Mutating a minibinder against the DNA polymerase III beta subunit

The target is the beta subunit of DNA polymerase III, the sliding clamp of bacterial replication. Its site consists mostly of loops and mixes charged residues with nonpolar patches.

Target sequence: MTVIPFASYVGAKICRAKNDVRYYLNAIYIDPEGFIVSTDGHRLFRDKVQTNQPEGLLIDVKGKEPTKFNHAEVSTESKSVSFFDANNALLATLPFDLVDGRFPDWRRVANVQTGSVESIGFTMEYLSDAHKVAKAFKIGVARFDFQDATRACKVSFSDTAYMIIIPARIK

Starting binder, 76 residues: SEEEKIIDLLYKIFSEGSEEEFEKELEKLGLSEEVKEKVRKIFGELKENEKKKPGRPSSEAWKEFLVPFVEDELNK

Predicted structure:
């Protein structure tokens, strides 16, 4: 059983790819060491989640998730995600496809070494998406850790949740 | 390795926006004709895919996201 808080689900949903030929990026990854991860190859979301899955899962959730919920439960037995309110009342159940593929080594991408930079370019859509994730985590200020103008930066939403954003080239 | 050279080539082409140089740079790798055809297919699919995204790859982290795709296509 994997249990995903609302904010963690929002981050994972936002950062996954859509219609990518690298089909494994179109899914949300549940890492067996207790992480939820998604990426489209230009930004990545990661958070800790409670899971007892012995192997990694790539889940492609079908349908429209509720706009508000407290937590989601992933069932590999039924191949579905069930969404609950704060009183544990069931709001919805959506099916998922289990994607048969390998997820990239996200730990290598997420290994950000803090440095300094005088200027850096961003794709503004990714900053807008980081703001949406920050709202789901109910924070008004997020920490940015920079490496340099061409390497990923880390945007932290909690002690365990962050987004990696690949800077845009300026010129 | 051969895979690493292919991934380095693809990153260079897409990060620099030099897609028209792809064939010339591919020939420099000294690959068999069979492997070159697989790389041309990979390039064509990625080219269409990257058109849908804002901006170009600007970090070598992009290579890591490409590894499973290249490995799978080369081993078909």
């Amino acid at each position: 059983m994997t249990v995903i808080p609302f904010a963690s689900y929002v981050g994972a949903k936002i950062c996954r790819a859509k219609n990518d030929v690298r089909y494994y990026l179109n899914a949300i990854y549940i890492d067996p060491e207790g992480f939820i991860v998604s990426t489209d190859g230009h930004r990545l979301f990661r958070d800790k989640v409670q899971t007892n899955q012995p192997e990694g899962l790539l889940i492609d959730v079908k349908g429209k998730e509720p706009t508000k919920f407290n937590h989601a439960e992933v069932s590999t037995e039924s191949k579905s995600v069930s969404f609950f309110d704060a009183n544990n009342a069931l709001l919805a159940t959506l099916p998922f496809d289990l994607v048969d593929g390998r997820f990239p080594d996200w730990r290598r991408v997420a290994n950000v070494q803090t440095g300094s930079v005088e200027s850096i370019g961003f794709t503004m859509e990714y900053l807008s998406d980081a703001h949406k994730v920050a709202k789901a985590f109910k924070i008004g200020v997020a920490r940015f850790d920079f490496q340099d103008a061409t390497r990923a930066c880390k945007v932290s939403f909690s002690d365990t949740a962050y987004m990696i954003i690949i800077p845009a080239r300026i010129k | 390795s051969e895979e690493e050279k292919i991934i380095d080539l693809l990153y260079k082409i897409f990060s620099e926006g030099s897609e028209e140089e792809f064939e010339k740079e591919l020939e420099k790798l000294g690959l068999s004709e069979e492997v070159k055809e697989k790389v041309r297919k990979i390039f064509g699919e990625l080219k269409e895919n990257e058109k849908k995204k804002p901006g170009r790859p600007s970090s070598e982290a992009w290579k890591e996201f490409l590894v499973p795709f290249v490995e799978d296509e080369l081993n078909k």

All structures are computed, and the binding outcomes drawn from them are predictions, not measurements. Each step mutates the best binder so far, called the parent sequence.

Problem 1. Binder Glu3 has no lasting target contact, while loop residue Ala61 rests against target Val109. Compared with the parent sequence, does E3L+A61V improve predicted binding?

Solution. No, it is on a par, and the parent stays. Val61 also reaches target Ile166, with no evident benefit.

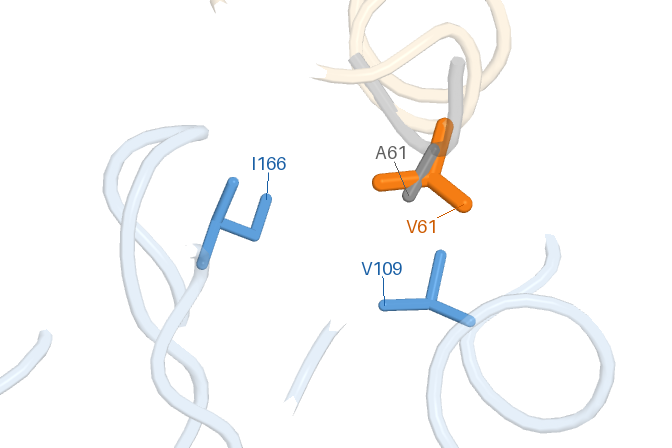
A61V is shown with target Val109 and Ile166, with the old side chain gray, the new one orange and the target blue. The close-ups each come from a single predicted structure, whose polar contacts are dashed; the text counts only contacts that most of the models share.

Problem 2. Binder Asn49, in helix 3, hydrogen-bonds to target Asp20 and the Val21 backbone; loop residue Ser58 bonds to the target's Pro167 backbone. How does N49D+S58P look for binding?

Solution. Very poor: predicted binding deteriorates sharply. No reliable complex emerges, so the cause is uncertain, though proline lacks serine's hydroxyl and restricts the loop.

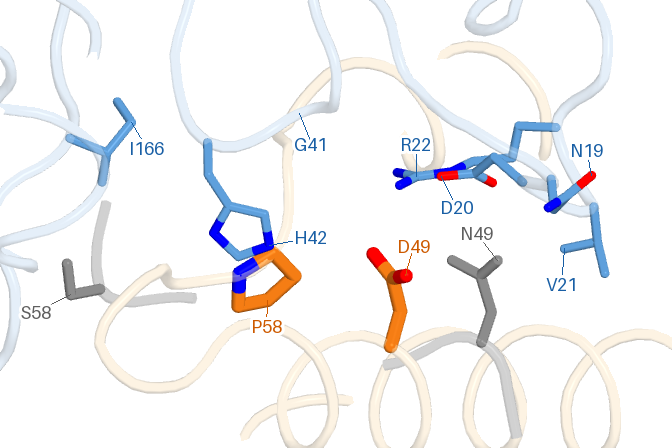
N49D+S58P is overlaid on the earlier pose, near target Asp20, Val21 and Ile166.

Problem 3. Binder Lys52, in helix 3, grazes target Asn19; Trp62, in helix 4, brushes target Arg22, Gly41 and His42. Is K52S+W62E likely to hurt the interaction?

Solution. No, it is predicted to stay about the same, and neither mutation is kept. Ser52 makes no lasting contact and Glu62 meets target Ile166. Both original side chains seem dispensable.

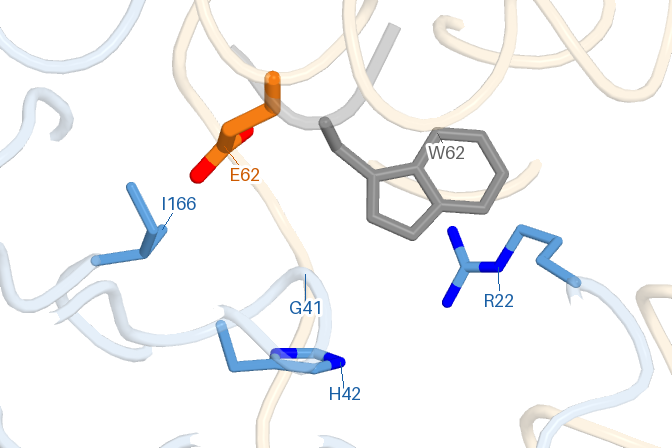
W62E is shown with target Arg22, Gly41, His42 and Ile166.

Problem 4. Binder Asn49 hydrogen-bonds to target Asp20. Loop residue Lys53 and helix 4's Glu64 form salt bridges with target Asp20 and Arg108, respectively. Does N49D+K53E+E64K make the binder stick better?

Solution. No, predicted binding is far worse, with no dependable pose. The two charge reversals plausibly turn attraction into repulsion.

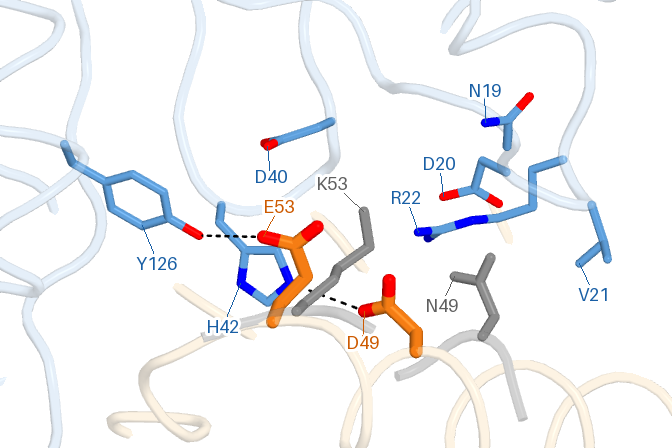
N49D+K53E is shown with target Asp20, Arg22, Asp40 and His42.

Problem 5. Binder Lys47, in helix 3, has no steady partner, Asn49 bonds to target Asp20, and loop residue Arg56 skims target His42. Does K47V+N49D+R56Q improve on the parent sequence?

Solution. Yes, predicted binding improves, and all three mutations carry forward. Gln56 hydrogen-bonds to the target's Arg169 backbone and, through its own backbone, to target His42. Binder Gly55 gains a backbone bond to target Tyr126. Val47 makes no steady contact, and Asp49 lies near the like-charged target Asp20. A better-seated loop may outweigh that repulsion, but no mutation is isolated.

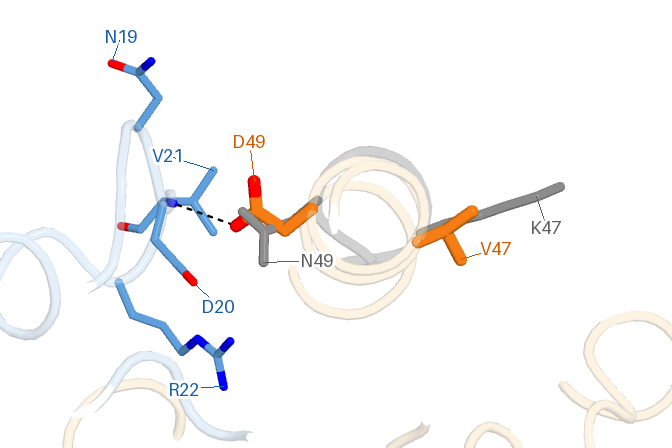
K47V+N49D is shown with target Asn19, Asp20, Val21 and Arg22.

Problem 6. Binder Glu45, in helix 3, touches target Val21, and the backbone of loop residue Gly55 bonds to target Tyr126. How does E45D+G55I look?

Solution. Poor; predicted binding falls steeply. Asp45 keeps its contact, while Ile55 trades the hydrogen bond for packing against target His42 and Ala168. Binder Glu50 loses its links to target Arg22 and His42, suggesting that added bulk displaces the loop and neighboring helix.

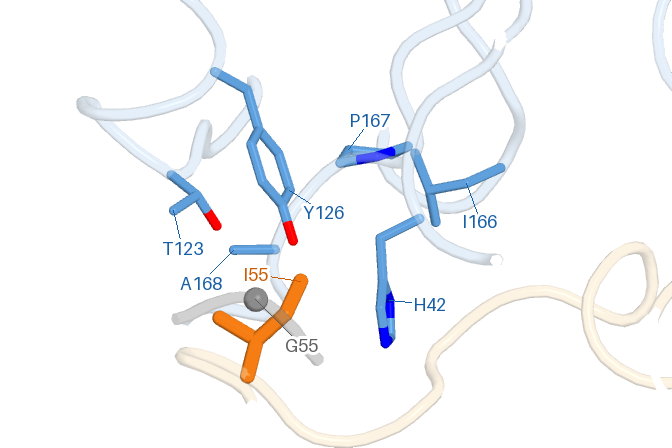
G55I is shown with target His42, Tyr126 and Ala168.

Problem 7. Binder Gly30 sits in a loop without steady contacts, Ser58 bonds to target Pro167, and helix 4's Phe69 lies against target Val21, Arg22 and Tyr24. Is G30K+S58P+F69M likely to hurt?

Solution. Yes, it is predicted to hurt. Neither Lys30 nor Pro58 holds a contact, and Met69 misses target Arg22. Losing the hydroxyl, the aromatic face or both could be responsible.

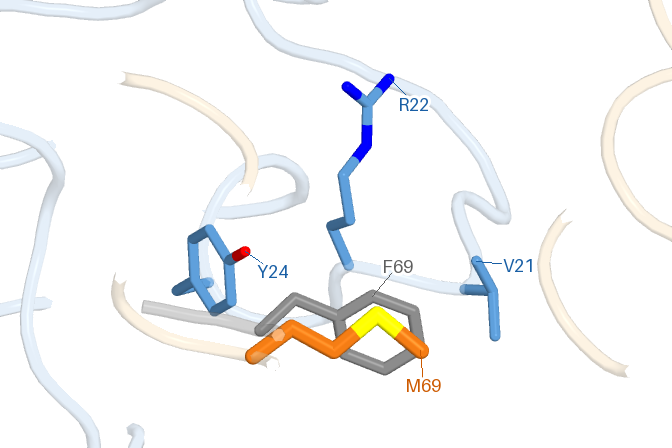
F69M is shown with target Val21, Arg22 and Tyr24.

Problem 8. Binder Ala61 now touches target Ile166, Glu64 pairs with target Arg108, and Phe69 covers target Val21, Arg22 and Tyr24. Does A61Y+E64Y+F69M make the binder stick better?

Solution. No, modelled binding worsens. Tyr61 adds contacts with target Val109, Arg151 and Ala152, but Tyr64 cannot form the salt bridge and Met69 loses target Arg22. These losses may outweigh the extra packing.

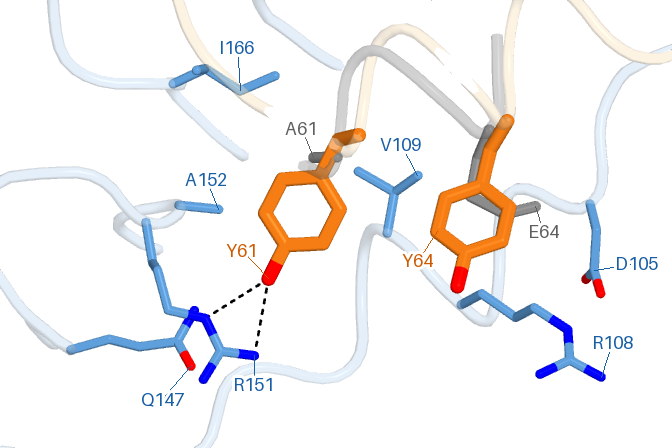
A61Y+E64Y is shown with target Arg108, Val109, Arg151 and Ile166.

Problem 9. Binder Lys53 pairs with target Asp20 and bonds to the Asp40 backbone. In helix 4, Glu64 pairs with target Arg108 and Leu66 leans on target Arg22. Does K53M+E64Y+L66N improve on the parent sequence?

Solution. No, predicted binding declines greatly, and no trustworthy pose remains. Removing two salt bridges together is a plausible cause.

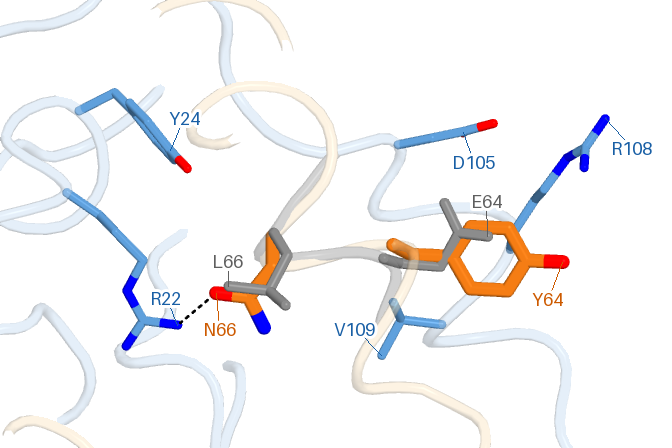
E64Y+L66N is shown with target Arg22, Arg108 and Val109.

Problem 10. Binder Lys53 engages target Asp20, Asp40 and His42, while Phe69 covers target Val21, Arg22 and Tyr24. How does K53M+F69M look?

Solution. Very poor; predicted binding drops sharply, leaving the binder's placement uncertain. Earlier F69M variants retain a pose, so suspicion falls on K53M: methionine is long like lysine but lacks its charged, hydrogen-bonding tip.

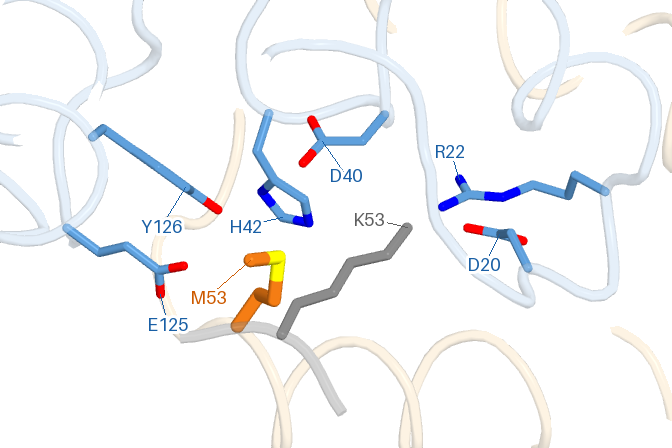
K53M is shown with target Asp20, Asp40 and His42.

Problem 11. Binder Glu64 pairs with target Arg108, and Leu66 touches target Arg22. Is E64Y+L66N likely to hurt?

Solution. Yes, weaker binding is expected. Asn66 hydrogen-bonds to target Arg22, but Tyr64 only rests against target Arg108 and Val109, so the missing charge may matter. Step 9 differs only by K53M and suffers a larger loss, supporting the importance of binder Lys53.

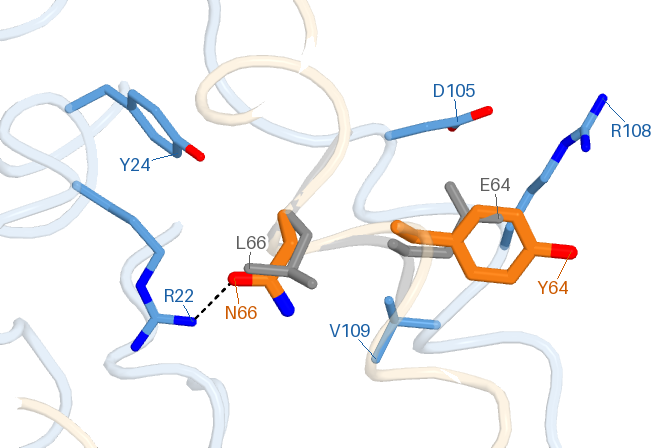
E64Y+L66N is shown with target Arg22, Tyr24 and Arg108.

Problem 12. Binder Ala61 touches target Ile166, and Glu64 engages target Arg108 and Val109. Does A61Y+E64Y make the binder stick better?

Solution. No, computed binding is worse. Tyr61 contacts target Val109 and Ile166, and Tyr64 hydrogen-bonds to target Arg108. That neutral bond appears to be a poor substitute for a salt bridge.

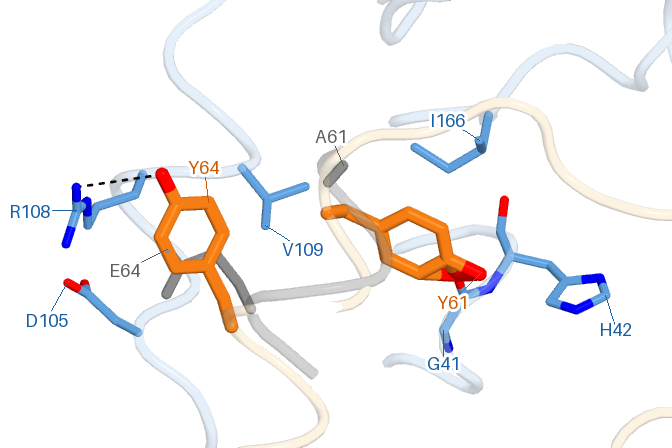
A61Y+E64Y is shown with target Arg108, Val109 and Ile166.

Problem 13. Binder Asp49 touches target Asp20 and Val21, and Gly55 bonds to target Tyr126. Helix 4's Phe65 nestles among target Thr39, Gly41, Leu44, Pro104 and Val109. Does D49Y+G55T+F65L improve on the parent sequence?

Solution. No, predicted binding declines severely. Tyr49 hydrogen-bonds to target Asp20, which loses its salt bridge to binder Lys53. Thr55 bonds to target His42 instead of Tyr126, and the smaller Leu65 no longer reaches target Leu44 or Val109. Any of these changes could contribute.

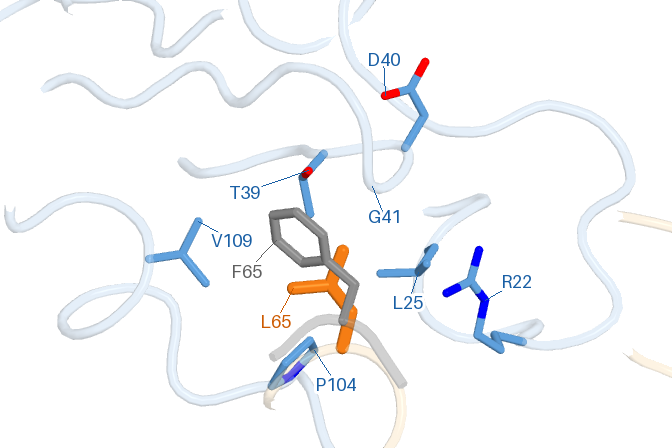
F65L is shown with target Thr39, Gly41, Pro104 and Val109.

Problem 14. Binder Gly55 and Ser58 hydrogen-bond to target Tyr126 and Pro167, respectively, and Glu64 pairs with target Arg108. How does G55D+S58P+E64Y look?

Solution. Poor; modelled binding deteriorates. Asp55 has no steady partner, Pro58 only grazes target His42, and Tyr64 keeps its packing without the salt bridge. New bonds from binder Gln56 to target Thr123 and Ile166 apparently fail to compensate.

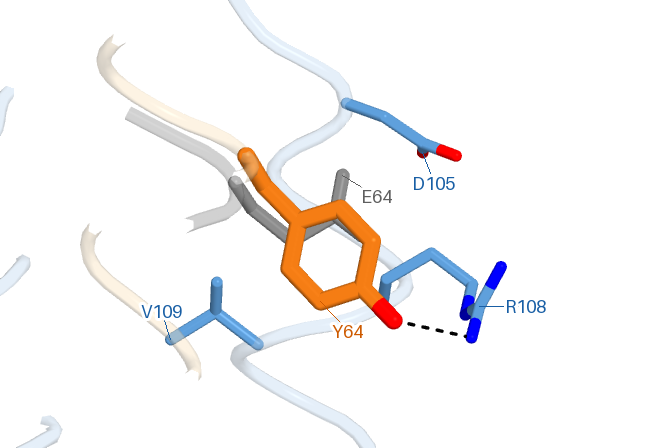
E64Y is shown with target Asp105, Arg108 and Val109.

Problem 15. Binder Ala61 touches target Ile166, and Leu66 leans on target Arg22. Is A61Y+L66N likely to hurt?

Solution. No, it is predicted to help greatly, and this becomes the parent sequence. Tyr61 spreads across target Val109, Arg151, Ala152 and Ile166 and hydrogen-bonds to the Ala152 backbone. Asn66 bonds to target Arg22, which also gains a salt bridge with binder Asp49. Broader packing and a polar partner for arginine probably help, though neither mutation is tested alone. Each loses when paired with E64Y, which suggests that binder Glu64 is worth keeping.

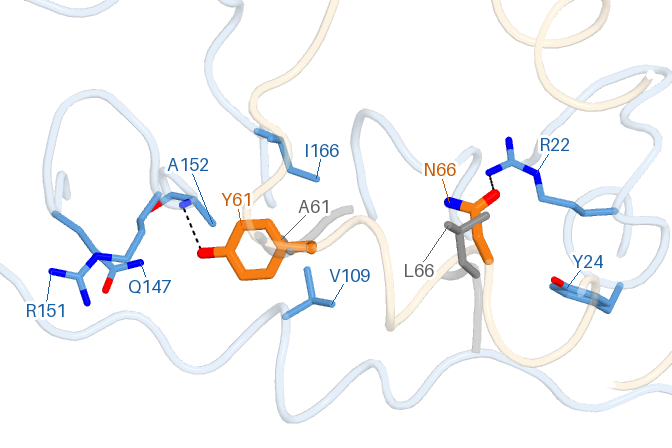
A61Y+L66N is shown with target Arg22, Val109, Ala152 and Ile166.

Problem 16. Binder Ser58 now bonds to the backbones of target Thr150 and Pro167. Phe65 sits against target Thr39, Gly41, Pro104, Val109 and Ile166, and Phe69 against target Val21, Arg22 and Tyr24. Does S58V+F65N+F69D make the binder stick better?

Solution. No, predicted binding is far worse, and no convincing complex forms. Small polar side chains probably cannot replace the two rings' nonpolar packing, and valine also removes serine's hydroxyl.

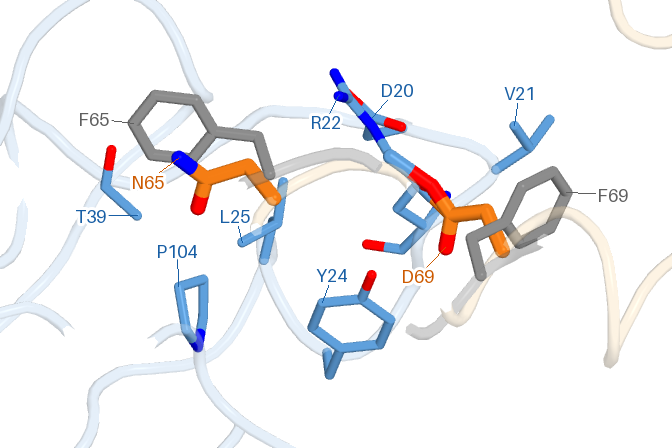
F65N+F69D is shown with target Val21, Tyr24, Thr39 and Pro104.

The best design comes from step 15, carries K47V+N49D+R56Q+A61Y+L66N, and is predicted to bind far better than the start.

Final sequence: SEEEKIIDLLYKIFSEGSEEEFEKELEKLGLSEEVKEKVRKIFGELVEDEKKKPGQPSSEYWKEFNVPFVEDELNK

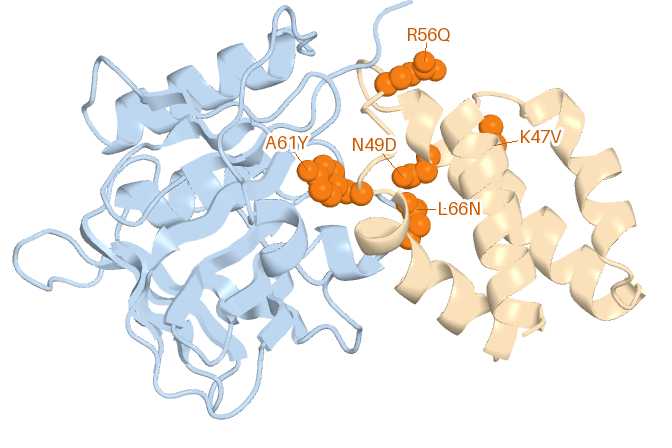
The final complex is shown with the target pale blue, the binder pale orange and side chains that differ from the start as orange spheres.

The predictions favor aromatic packing flanked by complementary charges. Binder Phe65 covers the target patch around Pro104 and Val109, Phe69 covers target Val21, Arg22 and Tyr24, and Tyr61 adds a ring and a hydrogen bond at target Ala152. Binder position 53 favors a positive side chain for target Asp20, and position 64 a negative one for target Arg108. Target Arg22 is well served by acidic or polar partners, here binder Asp49, Glu50 and Asn66.

In the binder's loop, the models favor glycine at 55 and serine at 58, with glutamine at 56 as part of a successful combination. They disfavor side chains at 55, proline at 58, neutralized or reversed charges at 53 and 64, and nonaromatic residues at 65 and 69, although most of that evidence comes from mutations made together.